Side-chain swaps in a minibinder against a Kocuria LppP/LprE family lipoprotein

The starting design is a 68-residue minibinder: SEERMEEWLRKFRREYPREYEEVERRRGIDVAENFRRMWRARERGEFPGLSPEEFLELFAQVLRVILR

Its target is an LppP/LprE family lipoprotein from Kocuria, possibly a single domain of it: MSAHLADVPGVADPSSWTVEDSDGYDPCADLSWITLIGGGTGSSPRQQMLFHQGDYLGTTTSKPIGFHPATQRLTDSSIQVTYTYVEGDESNAEARGRAVSTYTWNPDTESIDHAGEWPPGIG

Here is the predicted structure of the unmutated complex.
Amino acid sequence: MSAHLADVPGVADPSSWTVEDSDGYDPCADLSWITLIGGGTGSSPRQQMLFHQGDYLGTTTSKPIGFHPATQRLTDSSIQVTYTYVEGDESNAEARGRAVSTYTWNPDTESIDHAGEWPPGIG
Amino acid sequence: SEERMEEWLRKFRREYPREYEEVERRRGIDVAENFRRMWRARERGEFPGLSPEEFLELFAQVLRVILR
């Protein structure tokens, strides 16, 4: 059985996962990320790994997403991610859907708090 | 299963000893626990399409990032 992303418009099926972007990793930060890509195109699926001081905590999205997640560090403990997604009949090159999320390390619960929006069908 | 996960963790340690040992030594990070967390995430459907052998290679890439 193949892993298929039929519920996420504009996202290709994954092939060969590799690190796309690791500039956000800081072993001393309360929150860091590494972006992975499962293929070689602009619509290849991505997952982002989240870390607390080197300990892996999970991913930003429940399913891979089809566009590069534009990620900005806000503080040592928080990041903002702007997701792109296909709306309606848009091609991948013309995708204009945007959702903005913030992820924050919560030392009281020892977990990541999410605020904002995920793309449709993502959670 | 947990048994299969531990089997693949032992295989990882044999095949990527440099990454394993250097991350623990230089960063003080529990590599085995990070492997288990990521493996369990894979079992829940994250990183779809990833064979166990491909998982080992991806995990090695992640450890190399951690070493930077």
């Amino acid at each position: 059985m193949s892993a298929h992303l039929a519920d996420v418009p504009g996202v290709a099926d994954p092939s060969s996962w590799t690190v796309e972007d690791s500039d956000g990793y800081d072993p001393c930060a309360d929150l860091s990320w590494i972006t992975l890509i499962g293929g070689g195109t602009g619509s290849s699926p991505r997952q982002q790994m989240l870390f607390h001081q080197g300990d892996y905590l999970g991913t930003t999205t429940s399913k891979p997403i089809g566009f590069h997640p534009a990620t900005q560090r806000l503080t040592d403990s928080s990041i903002q991610v702007t997701y792109t997604y296909v709306e309606g009949d848009e091609s991948n090159a013309e995708a204009r859907g945007r959702a903005v999320s913030t992820y924050t390390w919560n030392p009281d619960t020892e977990s990541i708090d999410h605020a904002g929006e995920w793309p449709p069908g993502i959670g | 299963s947990e048994e299969r996960m531990e089997e693949w963790l032992r295989k990882f340690r044999r095949e990527y000893p440099r990454e394993y040992e250097e991350v623990e030594r230089r960063r003080g990070i529990d590599v085995a626990e990070n492997f288990r967390r990521m493996w369990r995430a894979r079992e829940r459907g994250e990183f779809p399409g990833l064979s166990p052998e491909e998982f080992l290679e991806l995990f090695a890439q992640v450890l190399r990032v951690i070493l930077r």

The structures and binding effects described here may be plausible, but all are predicted and none is measured.

The binder lies across the target's strands, using helix 3, helix 4 and the loop between them. Helix 3 brings N34, R37 and M38 to target Y56. The loop sets F47 against target L36, Q47, M49 and T59, with P48 and L50 beside target W17. Helix 4 runs from target W17 toward target S22 and Y25. Residues not marked as the target's belong to the binder, and each mutant is made from and compared with the current lead, initially the starting design.

Mutant 1 combines A41→M and Q61→M. A41 only grazes target Y56, while Q61 rests on target T18 and hydrogen-bonds to the backbone of target V19. The pair is computed to be strongly unfavorable, and no reliable pose emerges. Methionine cannot replace the amide's hydrogen bond, which may contribute.

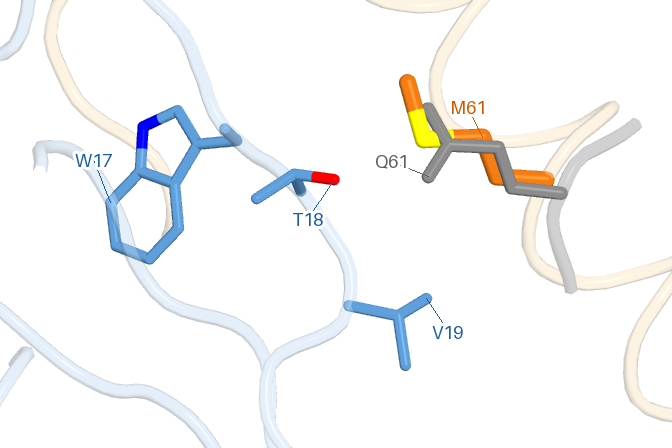
Q61→M beside target W17, T18 and V19, with the old side chain gray, the new one orange and target residues blue. Each close-up shows one of several predicted models, with close polar atoms joined by dashes; the text follows the consensus of the predictions, so the two can differ.

Mutant 2 carries M38→F and P48→H. M38 lies against target M49 and Y56; P48 touches target P64 and bonds through its backbone to target W17. The computed effect is highly unfavorable, leaving the binder's placement uncertain. A rigid ring may fit poorly at 38, or the loop may need proline's stiffness.

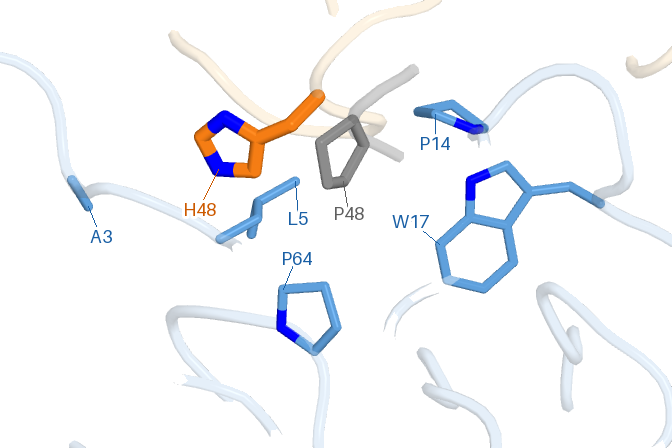
P48→H with target L5, P14, W17 and P64.

Mutant 3 makes I29→M and L50→A, at loop residues touching target G54 and W17, respectively. It is computed to be unfavorable. M29 keeps its contact, but A50 hardly reaches target W17, and N34 loses its bond to target G54. Less nonpolar cover for the tryptophan is a plausible cost.

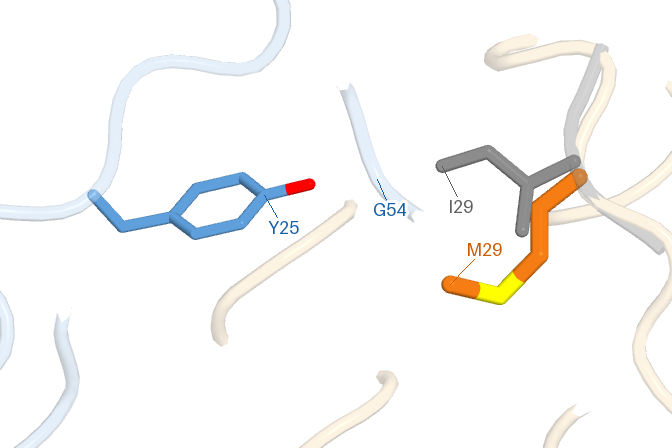
I29→M with target Y25 and G54.

Mutant 4 brings together N34→Q, E46→N and V65→I. N34 hydrogen-bonds to the target backbone at G54 and Y56, E46 bonds to target T59, and V65 nestles among target V19, S22, Y25 and I34. The set is computed to be very unfavorable. It yields no trustworthy pose, perhaps because changing side-chain lengths misaligns the hydrogen bonds.

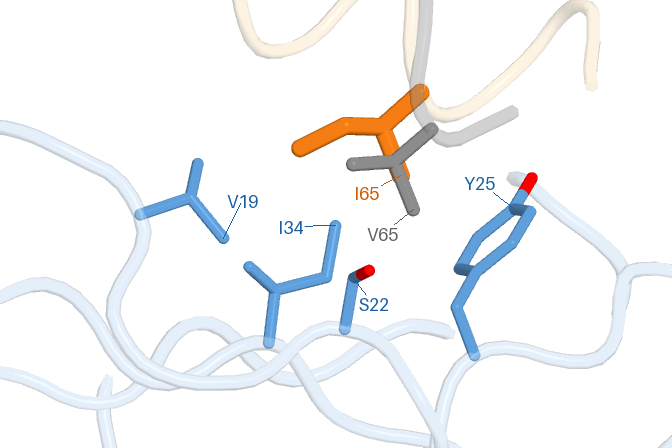
V65→I among target V19, S22, Y25 and I34.

Mutant 5 introduces F47→W and L58→Y. F47 covers the patch around target L36 and M49, and L58 meets target W17, T18 and L36. These swaps are computed to be strongly unfavorable, and the binder cannot be placed reliably. Larger rings could crowd the surface both positions share.

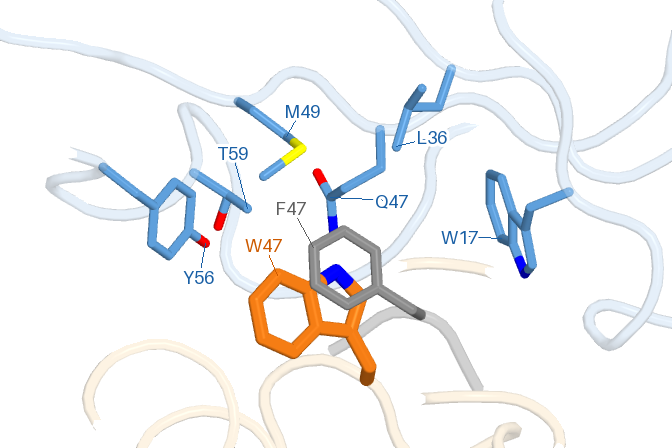
F47→W with target L36, Q47, M49 and T59.

Mutant 6 has M38→F, E46→G and L58→F, replacing side chains that touch target M49, T59 and L36, respectively. The computed result is very unfavorable, with no dependable pose. Added aromatic bulk and a looser loop are both possible causes.

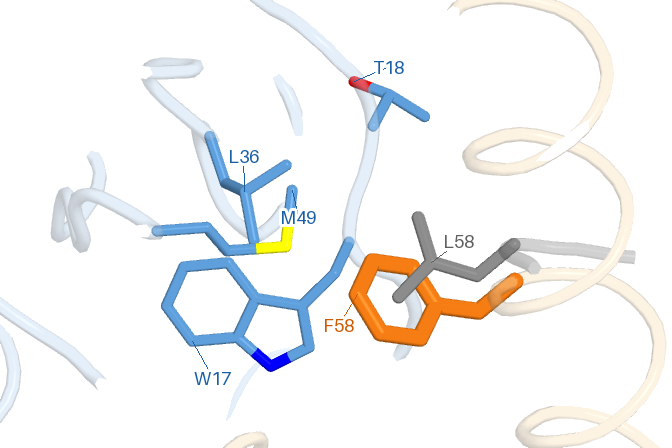
L58→F with target W17, T18, L36 and M49.

Mutant 7 pairs R37→A with V62→A. R37 leans on target Y56 and bonds to its backbone, and V62 touches target M49. Together they are computed to be highly unfavorable. No clear binding arrangement is predicted, possibly because both helices lose support at once.

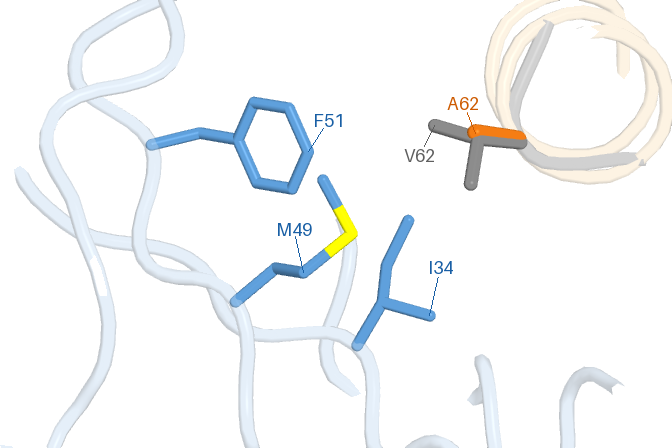
V62→A, overlaid on the current lead's pose, with target I34, M49 and F51.

Mutant 8 tries E46→Q, at the contact with target T59, and V65→I, at the contact with target V19, S22, Y25 and I34. It is computed to be strongly unfavorable. Both new residues keep the old partners, but F47 loses target M49, and L58 and Q61 lose target T18. The larger isoleucine may nudge helix 4 out of place.

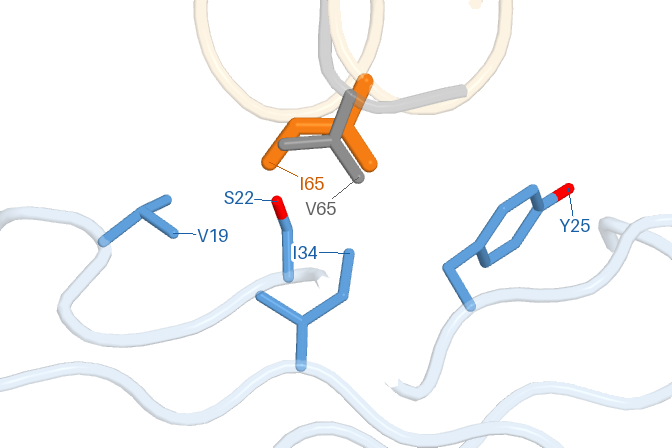
V65→I with target V19, S22, Y25 and I34.

Mutant 9 makes E46→G and R68→Y, whose original side chains hydrogen-bond to target T59 and S22, respectively. The change is computed to be unfavorable. G46 merely brushes target Q47, and Y68 finds no lasting partner, so the missing polar contacts probably matter.

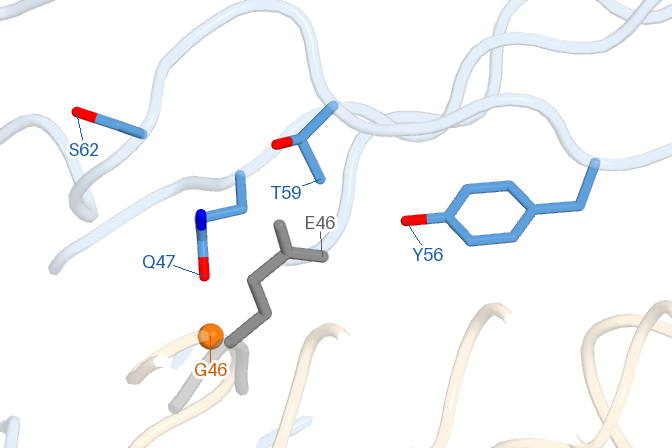
E46→G near target Q47, Y56, T59 and S62.

Mutant 10 joins N34→Q and A41→L. N34 bonds to the target backbone at G54 and Y56, and A41 sits at the fringe of that tyrosine. The computed outcome is very unfavorable, and the pose is unresolved. Glutamine may be too long for asparagine's bonds, though leucine could also interfere.

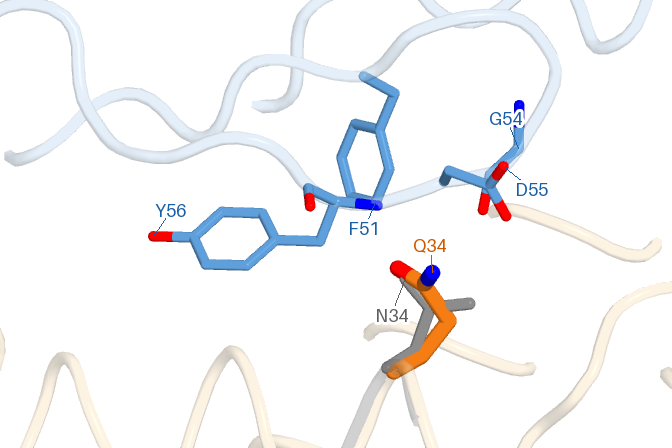
N34→Q, overlaid on the current lead's pose, with target G54, D55 and Y56.

Mutant 11 carries R37→N and L58→Q, where arginine meets target Y56 and leucine meets target W17, T18 and L36. This is computed to be strongly unfavorable. N37 keeps the bond to the target backbone, and Q58 still reaches target W17 and L36, but Q61 loses target T18 and V19. A polar amide likely suits leucine's greasy site poorly.

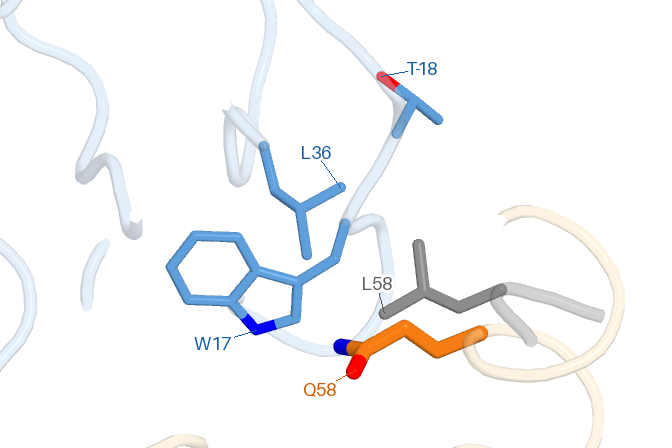
L58→Q with target W17, T18 and L36.

Mutant 12 combines L50→F and I66→A, at residues resting on target W17 and Y25, respectively. The pair is computed to be favorable and becomes the current lead. Both positions keep their partners. Elsewhere, N34 trades its bond with target G54 for one with target D55, E46 trades its bond with target T59 for a backbone bond to target Q47, and F47 gains target Y56. The benefit may come from this resettling, but neither swap can be credited alone.

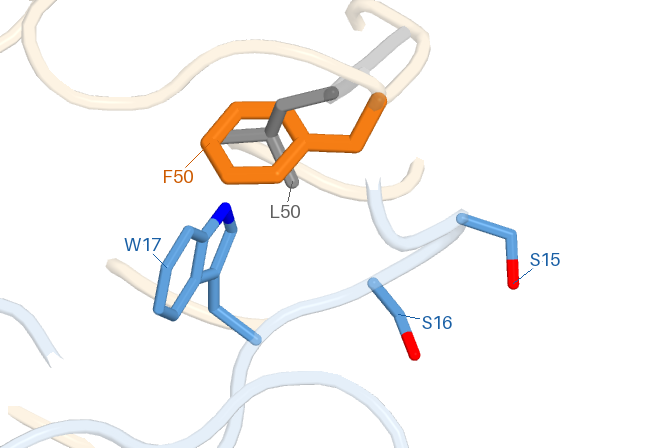
L50→F with target S15, S16 and W17.

Mutant 13 adds I29→M, A41→K and V62→L. In the current lead, I29 touches target G54, A41 target Y56, and V62 target M49 and F51. The set is computed to be about neutral and is not kept. The pose shifts: K41 bonds to the backbone of target Y56, L62 meets target Y25, I34 and F51, and M29 disengages. N34 and R37 lose their bonds to target Y56, so gains and losses may cancel.

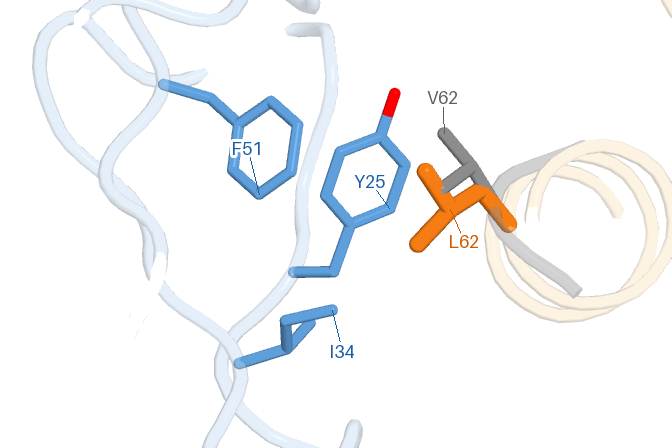
V62→L with target Y25, I34 and F51, the old binder overlaid on the new pose.

Mutant 14 makes M38→Y and Q61→N. M38 lies on target M49 and Y56, and Q61 reaches target T18 and V19. The swaps are computed to be highly unfavorable, giving no credible pose. The ring may crowd position 38, and the shorter amide may fall short of the target backbone.

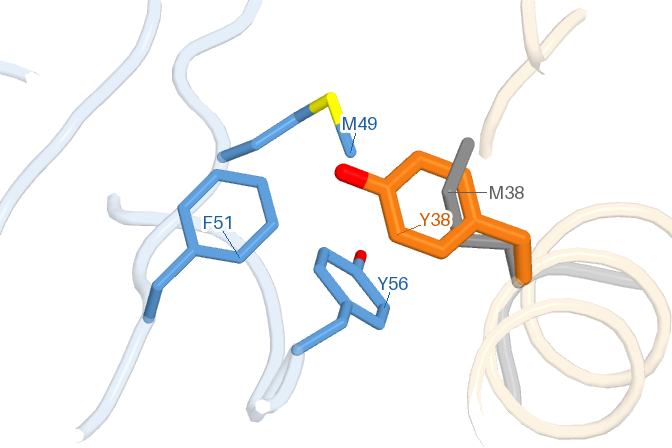
M38→Y, overlaid on the current lead's pose, with target M49, F51 and Y56.

Mutant 15 pairs N34→A with R68→Y. N34 now bonds to target D55 and Y56, and R68 to target S22. The computed effect is very unfavorable, with no settled placement. Losing hydrogen bonds at separate sites is a likely reason.

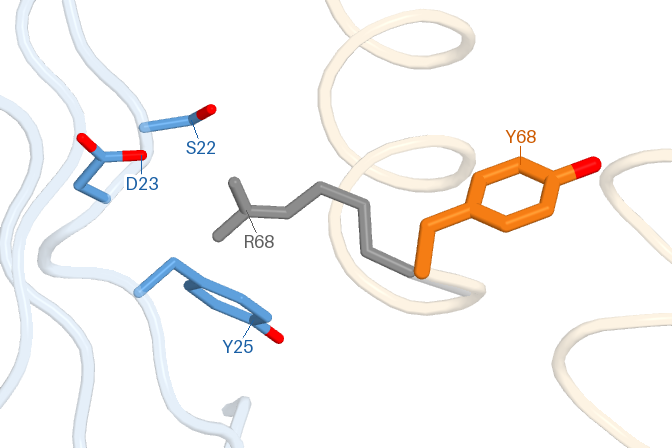
R68→Y near target S22, D23 and Y25.

Mutant 16 has N34→Y, G49→Y and L58→T. N34 bonds to target D55 and Y56, G49 skims target P14, and L58 touches target L36. It is computed to be strongly unfavorable. Y34 lies against target F51 and Y56 without the old bonds, Y49 stays peripheral, and T58 keeps its contact while bonding to the backbone of target W17. The new contacts apparently cannot replace what asparagine and leucine supply.

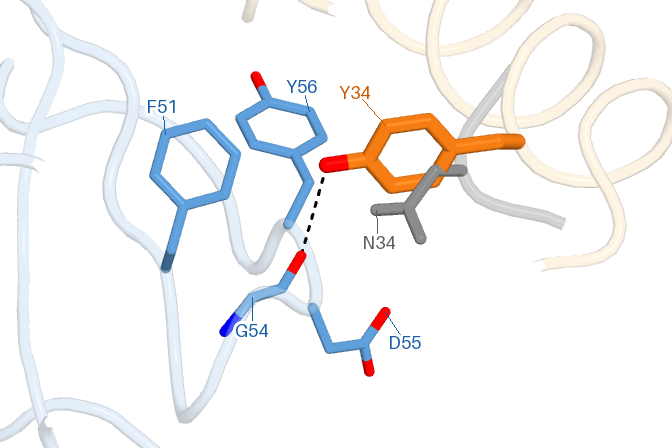
N34→Y with target F51, G54, D55 and Y56.

Mutant 17 introduces E46→D, E54→L and A66→S. E46 contacts target Q47 and T59, E54 grazes target S15 and S16, and A66 touches target Y25. The combination is computed to be very unfavorable. D46 bonds to target Y56, L54 remains marginal, and S66 keeps its partner. R37 loses target Y56 and F47 loses target T59, suggesting disruption around position 46.

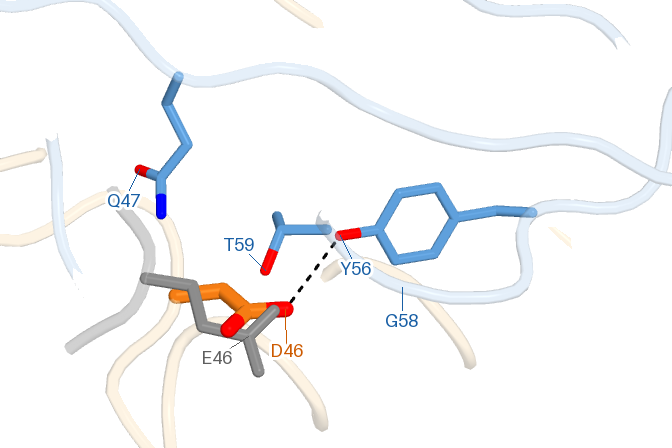
E46→D with target Q47, Y56 and T59.

Mutant 18 combines E46→H with F50→L, which restores the original leucine. E46 rests on target T59 and bonds through its backbone to target Q47, while F50 touches target W17. Computed to be favorable, this mutant becomes the current lead. H46 keeps those contacts and adds a hydrogen bond to target T59, L50 stays on target W17, and L58 regains target T18. Histidine may help by offering both a flat surface and a bonding nitrogen, though its effect is not isolated.

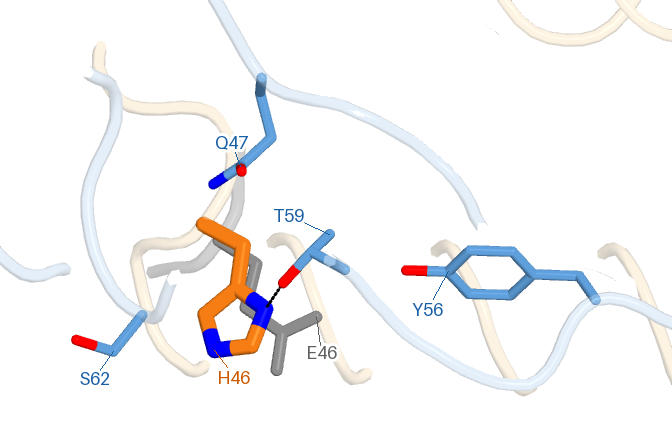
E46→H with target Q47, Y56, T59 and S62.

Mutant 19 carries R37→A, M38→E and V62→I. R37 bonds to the backbone of target Y56, M38 lies on target M49 and Y56, and V62 touches target M49 and F51. The set is computed to be favorable and is carried forward. A37 hardly reaches target Y56, E38 keeps methionine's partners, and I62 retains target M49. These contacts do not explain the gain. Since R37→A also appears in mutant 7, its effect may depend on the accompanying swaps, such as keeping bulk at 62.

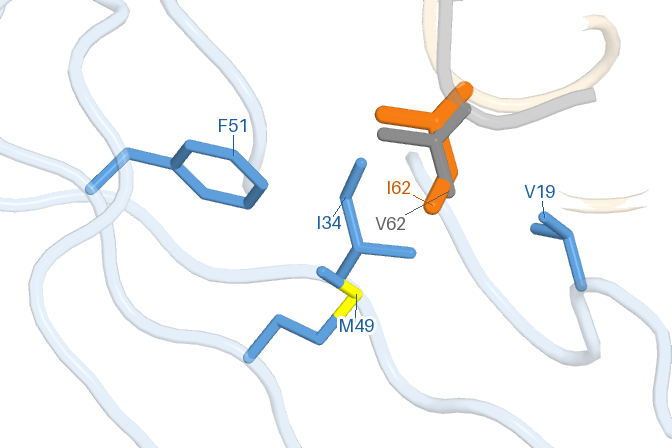
V62→I with target V19, I34, M49 and F51.

Mutant 19 is the best design overall, computed to be far more favorable than the start. It retains R37→A, M38→E, E46→H, V62→I and I66→A.

Its sequence is: SEERMEEWLRKFRREYPREYEEVERRRGIDVAENFRAEWRARERGHFPGLSPEEFLELFAQILRVALR

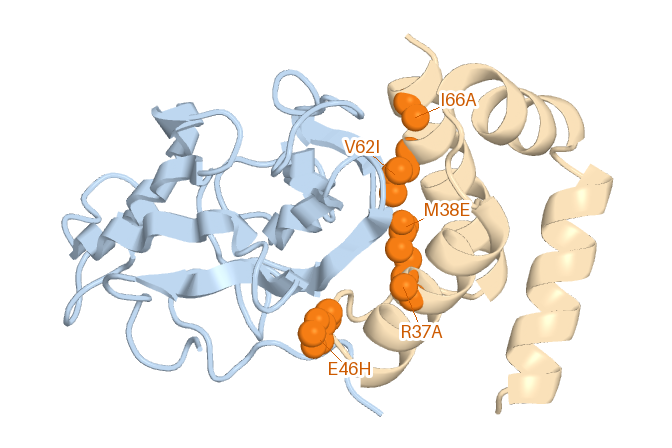
The final complex, with the target pale blue, the binder pale orange and side chains that differ from the start as orange spheres.

Every mutant contains several swaps, so preferences at single positions are inferences. The predictions favor a nonpolar center: F47 over target L36 and M49, P48 and L58 beside target W17, leucine or phenylalanine at 50, a branched aliphatic residue at 62, and valine at 65 and a small alanine at 66 against target Y25. Around it they favor polar side chains of suitable reach: N34 for target D55 and Y56, H46 for target T59, Q61 for target T18 and V19, and R68 for target S22. Position 38 accepts flexible methionine or glutamate, and arginine at 37 can be dispensable.

The predictions argue against aromatic rings at 38, aromatic or polar replacements for L58, enlarging F47 or V65, trimming 50 or 62 to alanine, and giving up the hydrogen-bonding side chains of N34, Q61 and R68.